Our target was a restriction endonuclease type IV Mrr domain-containing protein.

Target sequence: MNETDSTRYGPGSPEAMAAAALAEHLGTALRPRRLTLADGTAVEVEAMDAEGTVVAQFVLNGGAVKSTLRNKVAADLFKLVWVRQALVPDARAVLCVSPTVATLLARRGWLAAAARDLRITVVVVQGPGHVEPLTESSGP

Starting minibinder: MSEFEKAMKKAQKSLEKLKKGKMSTDDFQKMLFSMLAKFRKSTKAIKQIFKLMQEAMKIDGDYDFSFN

Predicted structure:
Amino acid sequence: MNETDSTRYGPGSPEAMAAAALAEHLGTALRPRRLTLADGTAVEVEAMDAEGTVVAQFVLNGGAVKSTLRNKVAADLFKLVWVRQALVPDARAVLCVSPTVATLLARRGWLAAAARDLRITVVVVQGPGHVEPLTESSGP
Amino acid sequence: MSEFEKAMKKAQKSLEKLKKGKMSTDDFQKMLFSMLAKFRKSTKAIKQIFKLMQEAMKIDGDYDFSFN
């Protein structure tokens, strides 16, 4: 696996908080990583552990839910599938979302179903040290 | 014709419908993710499906879906 350090996000950013919360939840250190696929394509993942057992992307938008947000979710799901298959096929792929994005997934249930079909774990970052599984459609 | 080749032909026809406004972006993306789930073990298939997703996102004009 060909990799270099990345400075994709700084301390105090939402991504740094989410990465720390996810790392605590999973029990492994996570860092953004720059990878090169077998065909020479460069790709950056927002969180990955040193052993390549976890690969994660963050969608932490807190604003209005628009088509650009849906496209970002779709792109990150696709990136996770591609990176896992090409470089780390046994890794746990995780999509880590804000509560705002969790409501998008509830309104567009097919995206949550697609993540499940692609074997991507979706988790919600509620705050520092607070990661919960996405609750799908079961209601009270 | 292989199962993937059949799926790609159907997807290409659907892309033409999307370009004409006769199919929603949601329905097109849903179809591509169904294909992705089915063919997820083939890097070649993933790459070809990726190109279709890029075409769909260009129609939206909202996102640069590139790894470079």
């Amino acid at each position: 696996m060909n990799e270099t350090d990345s400075t994709r996000y700084g301390p105090g950013s939402p991504e740094a908080m989410a990465a720390a919360a996810l790392a605590e939840h999973l029990g492994t250190a996570l860092r953004p990583r720059r990878l090169t696929l077998a065909d020479g394509t460069a790709v950056e993942v927002e969180a990955m552990d040193a052993e390549g057992t976890v690969v994660a992307q963050f969608v932490l938008n807190g604003g209005a839910v628009k088509s650009t947000l849906r496209n970002k979710v779709a792109a990150d799901l696709f990136k996770l599938v591609w990176v896992r298959q090409a470089l780390v096929p046994d890794a746990r792929a995780v999509l880590c979302v804000s509560p705002t994005v969790a409501t998008l997934l509830a309104r567009r249930g097919w995206l949550a179903a697609a993540a499940r079909d692609l074997r991507i774990t979706v988790v919600v970052v509620q705050g520092p040290g607070h990661v919960e599984p996405l609750t799908e459609s079961s209601g009270p | 014709m292989s199962e993937f080749e059949k799926a790609m032909k159907k997807a290409q026809k659907s892309l033409e419908k999307l370009k004409k406004g006769k199919m929603s972006t949601d329905d097109f993306q849903k179809m591509l993710f169904s294909m992705l789930a089915k063919f997820r073990k083939s890097t070649k298939a993933i790459k070809q499906i990726f190109k279709l997703m890029q075409e769909a996102m260009k129609i939206d004009g909202d996102y640069d879906f590139s790894f470079n």

Every structure, and every verdict on whether a change helped binding, was computed rather than measured.

## Trial 1: positions 36 and 62

Here's what Leu36Asn and Asp62Leu did to the binder: they sharply lowered its predicted affinity. Leu36, in helix 2, had rested against the target's Phe78, Val81 and Leu118, while loop residue Asp62 hydrogen-bonded to target Ser67. The variant could not be placed reliably, perhaps because a polar amide suited that greasy patch poorly. The starting design remained the incumbent.

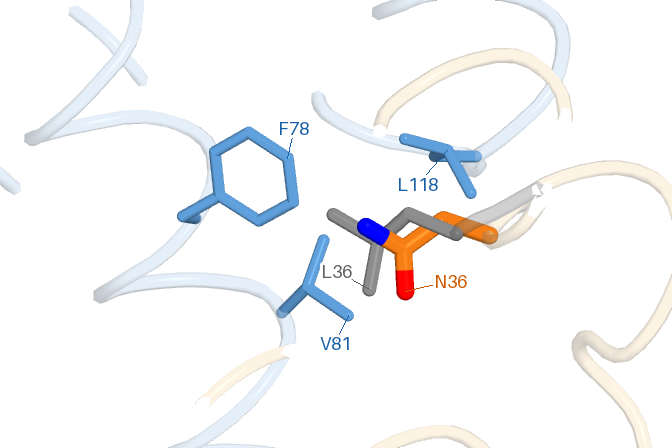
Leu36Asn beside target Phe78, Val81 and Leu118, with the old side chain gray, the new one orange and target residues blue. Dashes in these pictures mark polar contacts in a single prediction; the text goes by what most predictions agree on, which may be fewer bonds.

## Trial 2: positions 33 and 37

With Phe33Gln and Ala37Pro introduced, modelled affinity fell steeply. In the incumbent's helix 2, Phe33 lay among the target's Ala74, Leu77, Trp110, Ala114 and Leu118, and Ala37 touched target Asp117. No trustworthy complex emerged. Losing the ring, putting proline into a helix, or both could have been responsible.

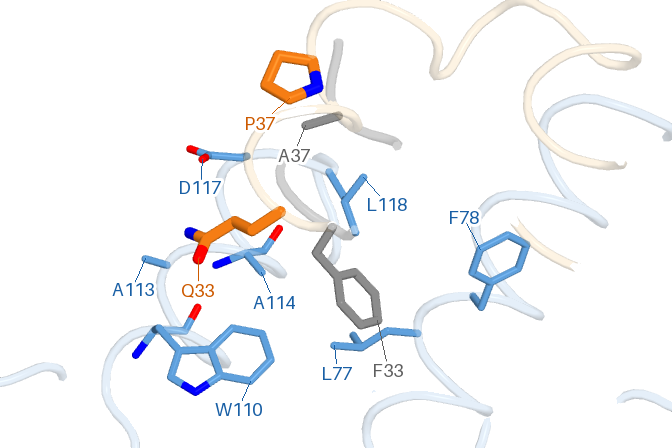
Phe33Gln and Ala37Pro, overlaid on the incumbent's pose, near target Trp110, Asp117 and Leu118.

## Trial 3: positions 33 and 67

With Phe33Tyr and Phe67Tyr, the binder was expected to bind less tightly. Tyr33 hydrogen-bonded to target Asp117 but left Ala74 and Leu77. In the binder's tail, Tyr67 traded the target's Val43, Lys79 and Trp82 for Lys72. The whole binder shifted, suggesting that at least one added hydroxyl was hard to accommodate.

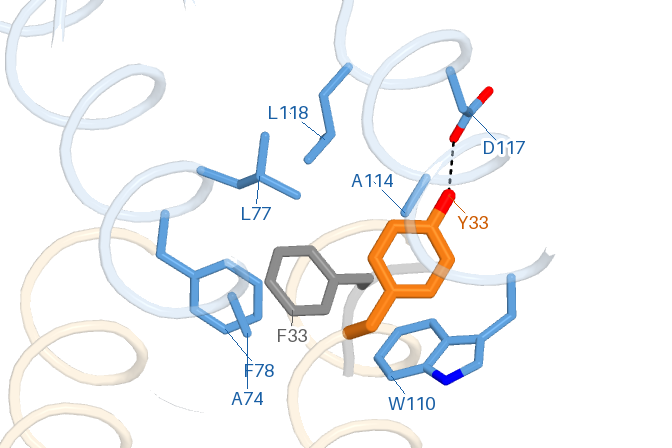
Phe33Tyr with target Ala74, Leu77, Trp110 and Asp117.

## Trial 4: positions 36 and 62

Here's what Leu36Val and Asp62Arg did: they lowered predicted affinity. The shorter valine still reached target Phe78, but no longer Val81 or Leu118. Binder Arg62 lost the hydrogen bond to target Ser67 and only grazed Thr68. Reach may have mattered at position 36, though either substitution could have contributed.

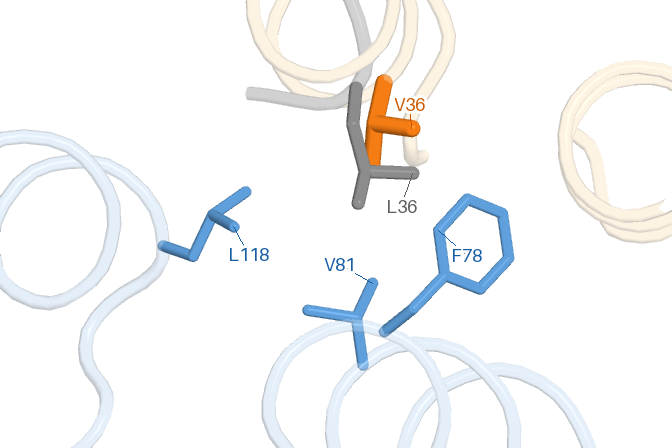
Leu36Val with target Phe78, Val81 and Leu118.

## Trial 5: positions 37, 43, 49 and 67

With Ala37Val, Thr43Leu, Ile49Leu and Phe67Leu introduced, computed affinity rose. Val37 added target Leu118 to its Asp117 contact. In helix 3, Leu43 settled against the target's Gln85 and Ala86, which threonine had hardly reached, and Leu49 stayed on target Phe78. Leu67 kept its predecessor's partners and added a backbone hydrogen bond with target Glu44. Fuller hydrophobic packing plausibly helped, but the four came together, and together they made the new incumbent.

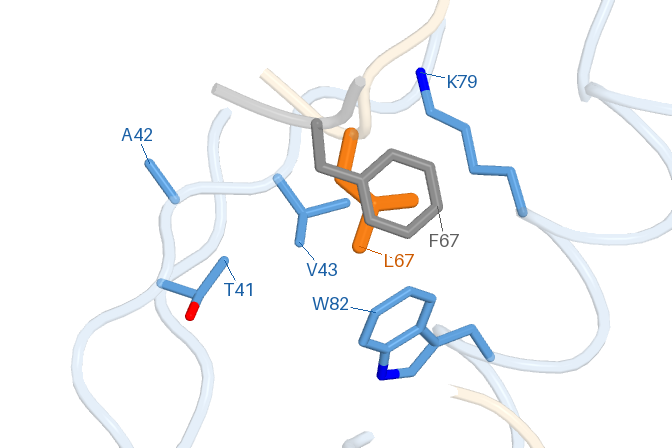
Phe67Leu with target Val43, Lys79 and Trp82.

## Trial 6: positions 30 and 60

With Lys30Thr and Asp60Ser, the binder was expected to bind about as tightly, so the incumbent stood. Thr30, in helix 2, nearly lost touch with target Trp110, and Ser60, in helix 3, gave up a hydrogen bond to target Asn71. New contacts from binder Asp62 and Tyr63 may have compensated.

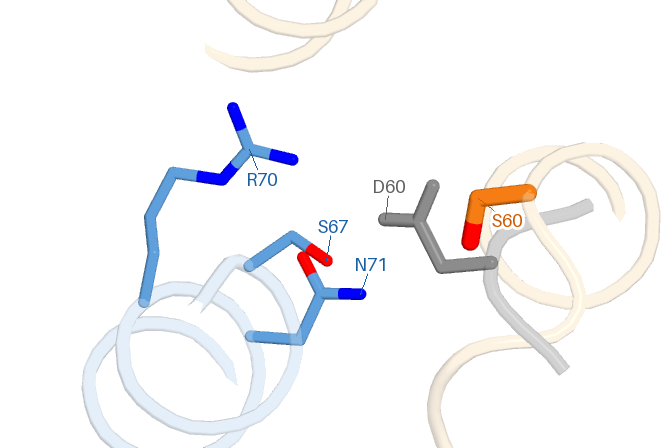
Asp60Ser with target Ser67, Arg70 and Asn71.

## Trial 7: positions 33 and 49

What did Phe33Met and Leu49Tyr do? They lowered predicted affinity. Methionine kept most of the ring's partners but lost target Leu118, while Tyr49 stayed against target Phe78. Binder Asp60 also lost its hydrogen bond to target Asn71. A flexible chain may have filled the pocket less well than a ring, although the tyrosine could not be cleared of blame.

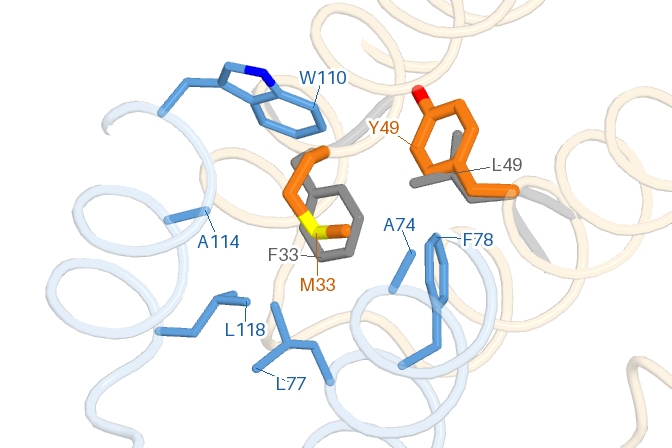
Phe33Met and Leu49Tyr with target Phe78, Trp110 and Leu118.

## Trial 8: positions 36, 47, 50 and 53

With Leu36Pro, Lys47Gly, Phe50Lys and Met53Ala introduced, modelled affinity plunged. Binder Leu36, Phe50 and Met53 had all touched target Phe78, and Lys47 had formed a salt bridge with target Asp39. There was no dependable complex to inspect, but proline and glycine could have destabilized both binding helices.

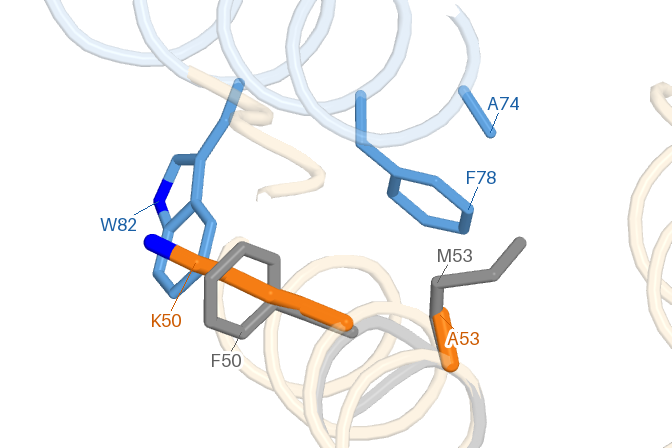
Phe50Lys and Met53Ala, overlaid on the incumbent's pose, near target Ala74, Phe78 and Trp82.

## Trial 9: positions 29 and 63

With Gln29Leu and Tyr63Glu, the binder was expected to bind more tightly, and both entered the incumbent. In helix 2, Gln29 had hydrogen-bonded to target Arg70 and Asn71. Leucine instead leaned on that arginine and kept contact with target Trp110. Loop position 63 had no lasting partner before or after. Nonpolar packing at 29 was a plausible explanation, though the added negative charge might also have helped.

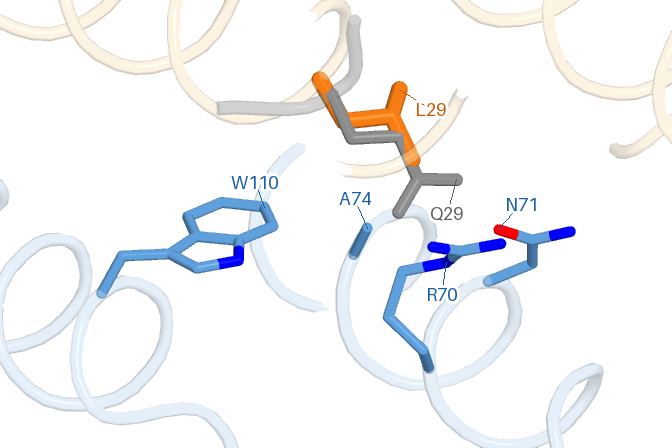
Gln29Leu with target Arg70, Asn71 and Trp110.

## Trial 10: positions 50 and 65

Here's what Phe50Lys and Phe65Ile did: they raised predicted affinity, giving a new incumbent. Lys50, in helix 3, still lay against target Phe78 and Trp82, as lysine's long hydrocarbon stem allows. In the tail, Ile65 kept target Asn71 but released Lys72 and Ala75, while binder Asp62 gained a hydrogen bond to target Thr68. These mixed changes did not clearly explain the gain. They came, notice, with the same lysine that had been discarded in trial 8.

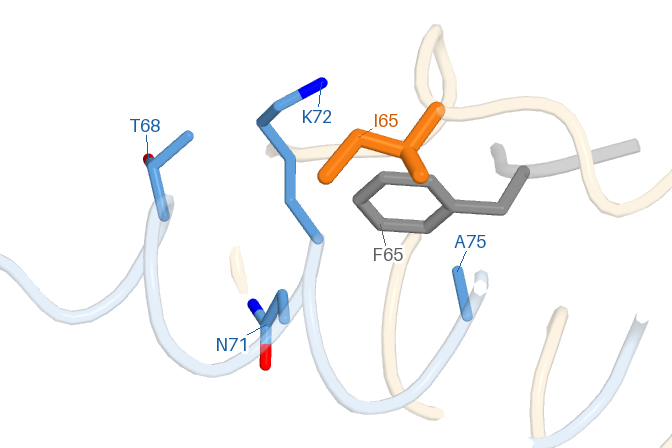
Phe65Ile with target Thr68, Asn71, Lys72 and Ala75.

## Trial 11: positions 37 and 53

With Val37Phe and Met53Phe introduced, computed affinity held roughly steady, and neither was kept. Phe37 touched target Asp117 and Leu118, just as valine had. Phe53, in helix 3, lost target Phe78, which binder Phe33 picked up. Extra bulk apparently bought little.

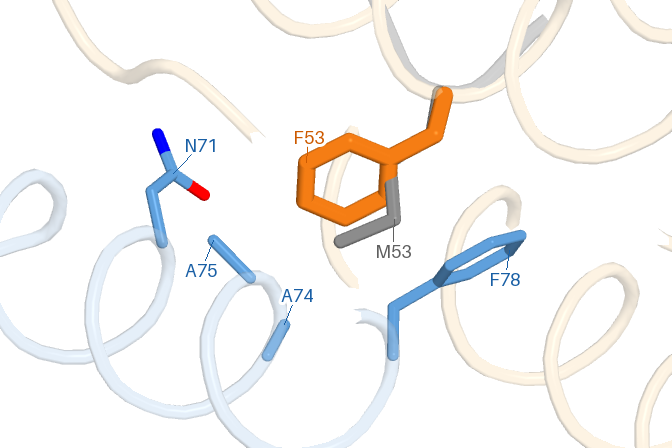
Met53Phe with target Ala74, Ala75 and Phe78.

## Trial 12: positions 26 and 66

With Asp26Glu and Ser66Glu, the binder was expected to bind about as tightly, leaving the incumbent in place. In helix 2, Glu26 preserved the salt bridges to target Arg70 and Arg108 and the hydrogen bond to Trp110, so either acid seemed to serve. Tail position 66 only brushed target Lys79 in both designs.

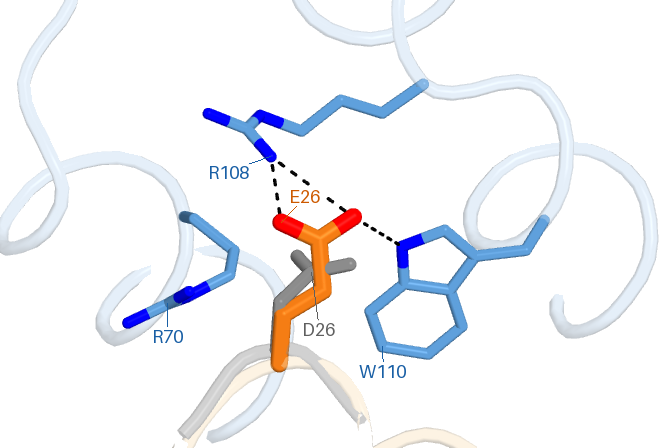
Asp26Glu with target Arg70, Arg108 and Trp110.

## Trial 13: positions 33 and 62

Here's what Phe33Val and Asp62Leu did: they greatly lowered predicted affinity. Of the ring's target partners, valine retained only Trp110. Leu62 could not make aspartate's hydrogen bonds to target Thr68 and Asn71, and binder Asp26 lost its hold on target Trp110. An underfilled pocket and missing polar contacts may both have counted.

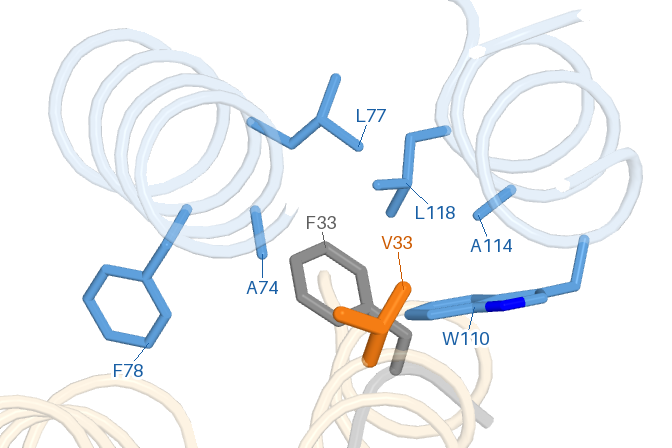
Phe33Val with target Ala74, Leu77, Trp110, Ala114 and Leu118.

## Trial 14: positions 43 and 57

With Leu43Val and Met57Ile introduced into helix 3, modelled affinity stayed about level, and the incumbent remained. Val43 still reached target Gln85 and Ala86, while Ile57 kept target Asn71 but lost Ala75, apparently at little cost.

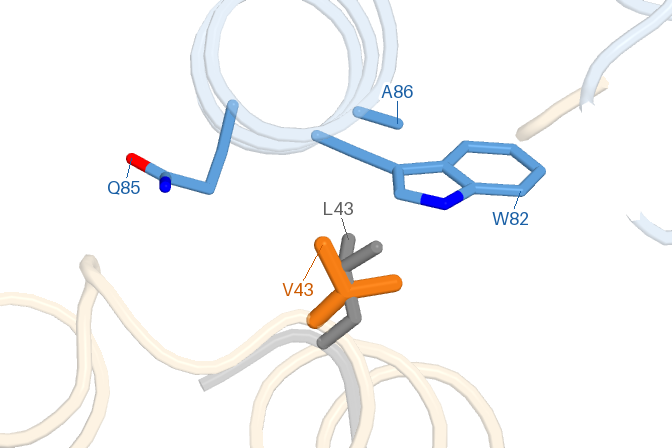
Leu43Val with target Trp82, Gln85 and Ala86.

## Trial 15: positions 29 and 33

With Leu29Asp and Phe33His, the binder was expected to bind far less tightly. Asp29 lost contact with target Arg70 despite their opposite charges. His33 kept the target's Ala74 and Trp110 but lost Leu77, Ala114 and Leu118. Both substitutions put polar groups where nonpolar packing had probably been valuable.

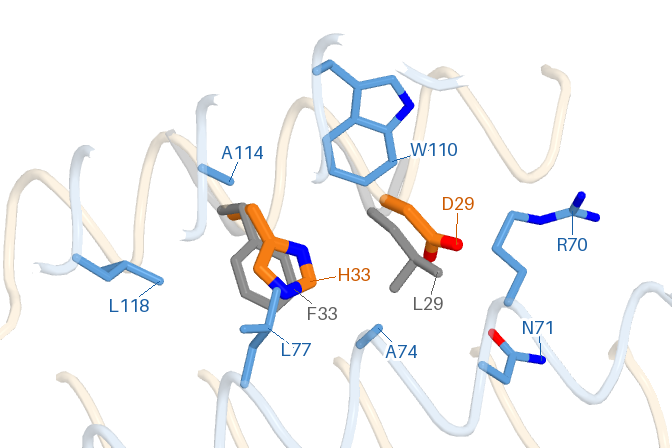
Phe33His and Leu29Asp with target Arg70, Leu77, Trp110 and Leu118.

## Trial 16: positions 43 and 57

What did Leu43Asn and Met57Phe do? They left predicted affinity essentially unchanged, and neither was adopted. Asn43 lost target Ala86 and merely skimmed Gln85, while Phe57 matched methionine's contacts with target Asn71 and Ala75. Packing at 43 seemed dispensable, unless the new ring offset its loss.

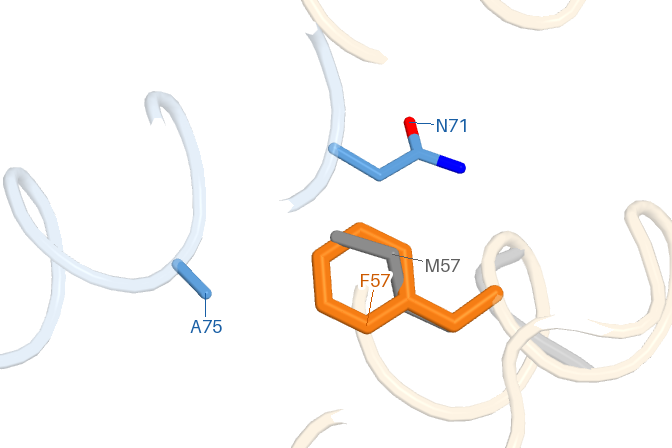
Met57Phe with target Asn71 and Ala75.

## Trial 17: positions 30, 31, 47 and 57

With Lys30Gln, Met31Glu, Lys47Met and Met57Phe introduced, computed affinity held about steady, so the incumbent stayed. Gln30 and Phe57 kept their predecessors' partners, and position 31, in helix 2, had no persistent contact either way. Met47 exchanged the salt bridge to target Asp39 for packing against Trp82, possibly an even trade.

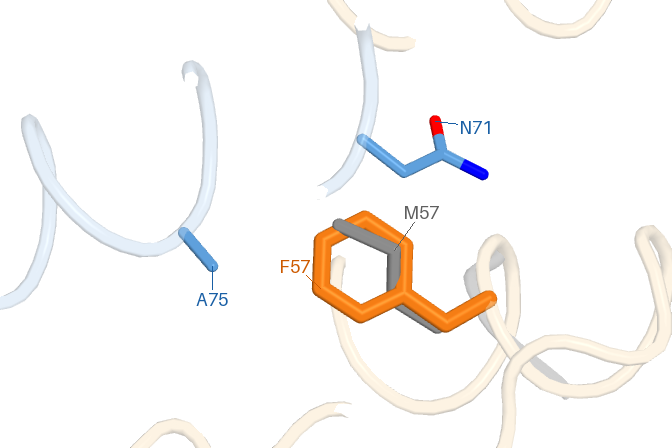
Met57Phe beside the target's Asn71 and Ala75.

## Trial 18: positions 40 and 60

With Arg40Lys and Asp60Asn, the binder was expected to bind about as tightly, and the pair was set aside. Loop residue Arg40 had sat near the target's like-charged Arg119, whereas lysine hydrogen-bonded to the backbone of target Asp117 and touched Leu118. Binder Asn60, however, lost the salt bridge to target Arg70 and the hydrogen bond to Asn71. The effects may have cancelled.

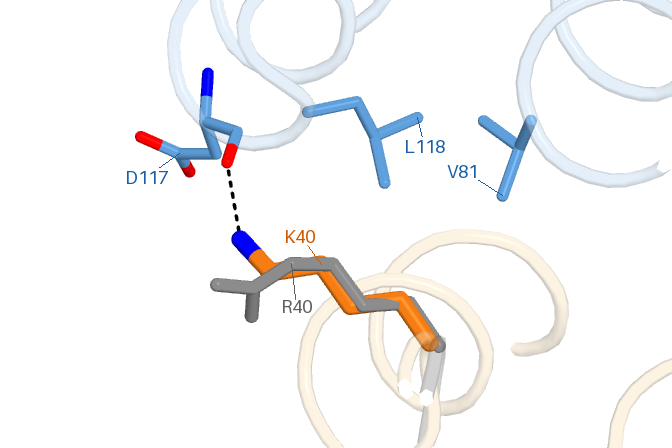
Arg40Lys with target Val81, Asp117 and Leu118.

## Trial 19: positions 36 and 60

Here's what Leu36Asp and Asp60Leu did: they cut predicted affinity severely, leaving no reliable model of the complex. A charge replaced the leucine that had faced target Phe78, Val81 and Leu118, and a hydrocarbon replaced the acid paired with target Arg70. The cost of burying that charge was a likely contributor.

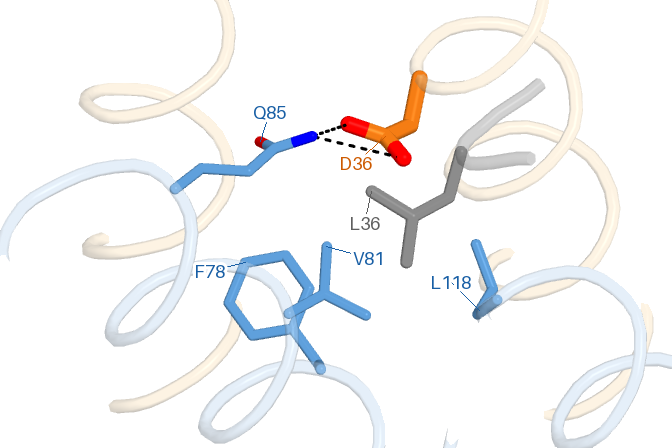
Leu36Asp with target Phe78, Val81, Gln85 and Leu118.

## What this target wanted

The best design was the incumbent from trial 10, predicted to bind far better than the start. It carried Gln29Leu, Ala37Val, Thr43Leu, Ile49Leu, Phe50Lys, Tyr63Glu, Phe65Ile and Phe67Leu.

Final sequence: MSEFEKAMKKAQKSLEKLKKGKMSTDDFLKMLFSMLVKFRKSLKAIKQLKKLMQEAMKIDGDEDISLN

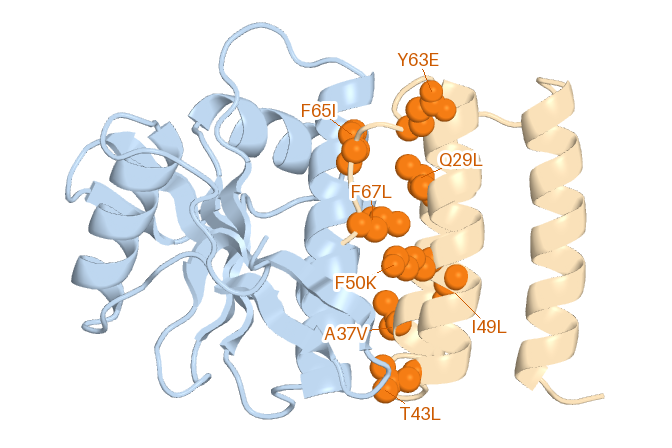
The final complex, with the target pale blue, the binder pale orange and side chains that differ from the start as orange spheres.

So what should you take away? The predictions favored a hydrophobic face on binder helix 2, with phenylalanine at 33 filling the target's pocket around Leu77, Trp110 and Leu118, and leucine at 36 spanning target Phe78, Val81 and Leu118. Every variant that altered either position fared worse, though each also carried another substitution. Nonpolar Leu29 and Val37 extended that face.

Around it, the favored design used acids: Asp26 against target Arg70 and Arg108, where glutamate also served, and Asp62 against target Thr68 and Asn71, although its contribution was never isolated. Binder Ile46, Lys50, Met53 and Leu67 covered target Phe78 without needing rings of their own. Binder positions 30, 43 and 57 accepted varied side chains, and 60 accepted small polar replacements for its acid.

The predictions argued against polar or smaller residues at 33 and 36, and against proline in the binding helices. They favored keeping those two anchors and refining the packing around them.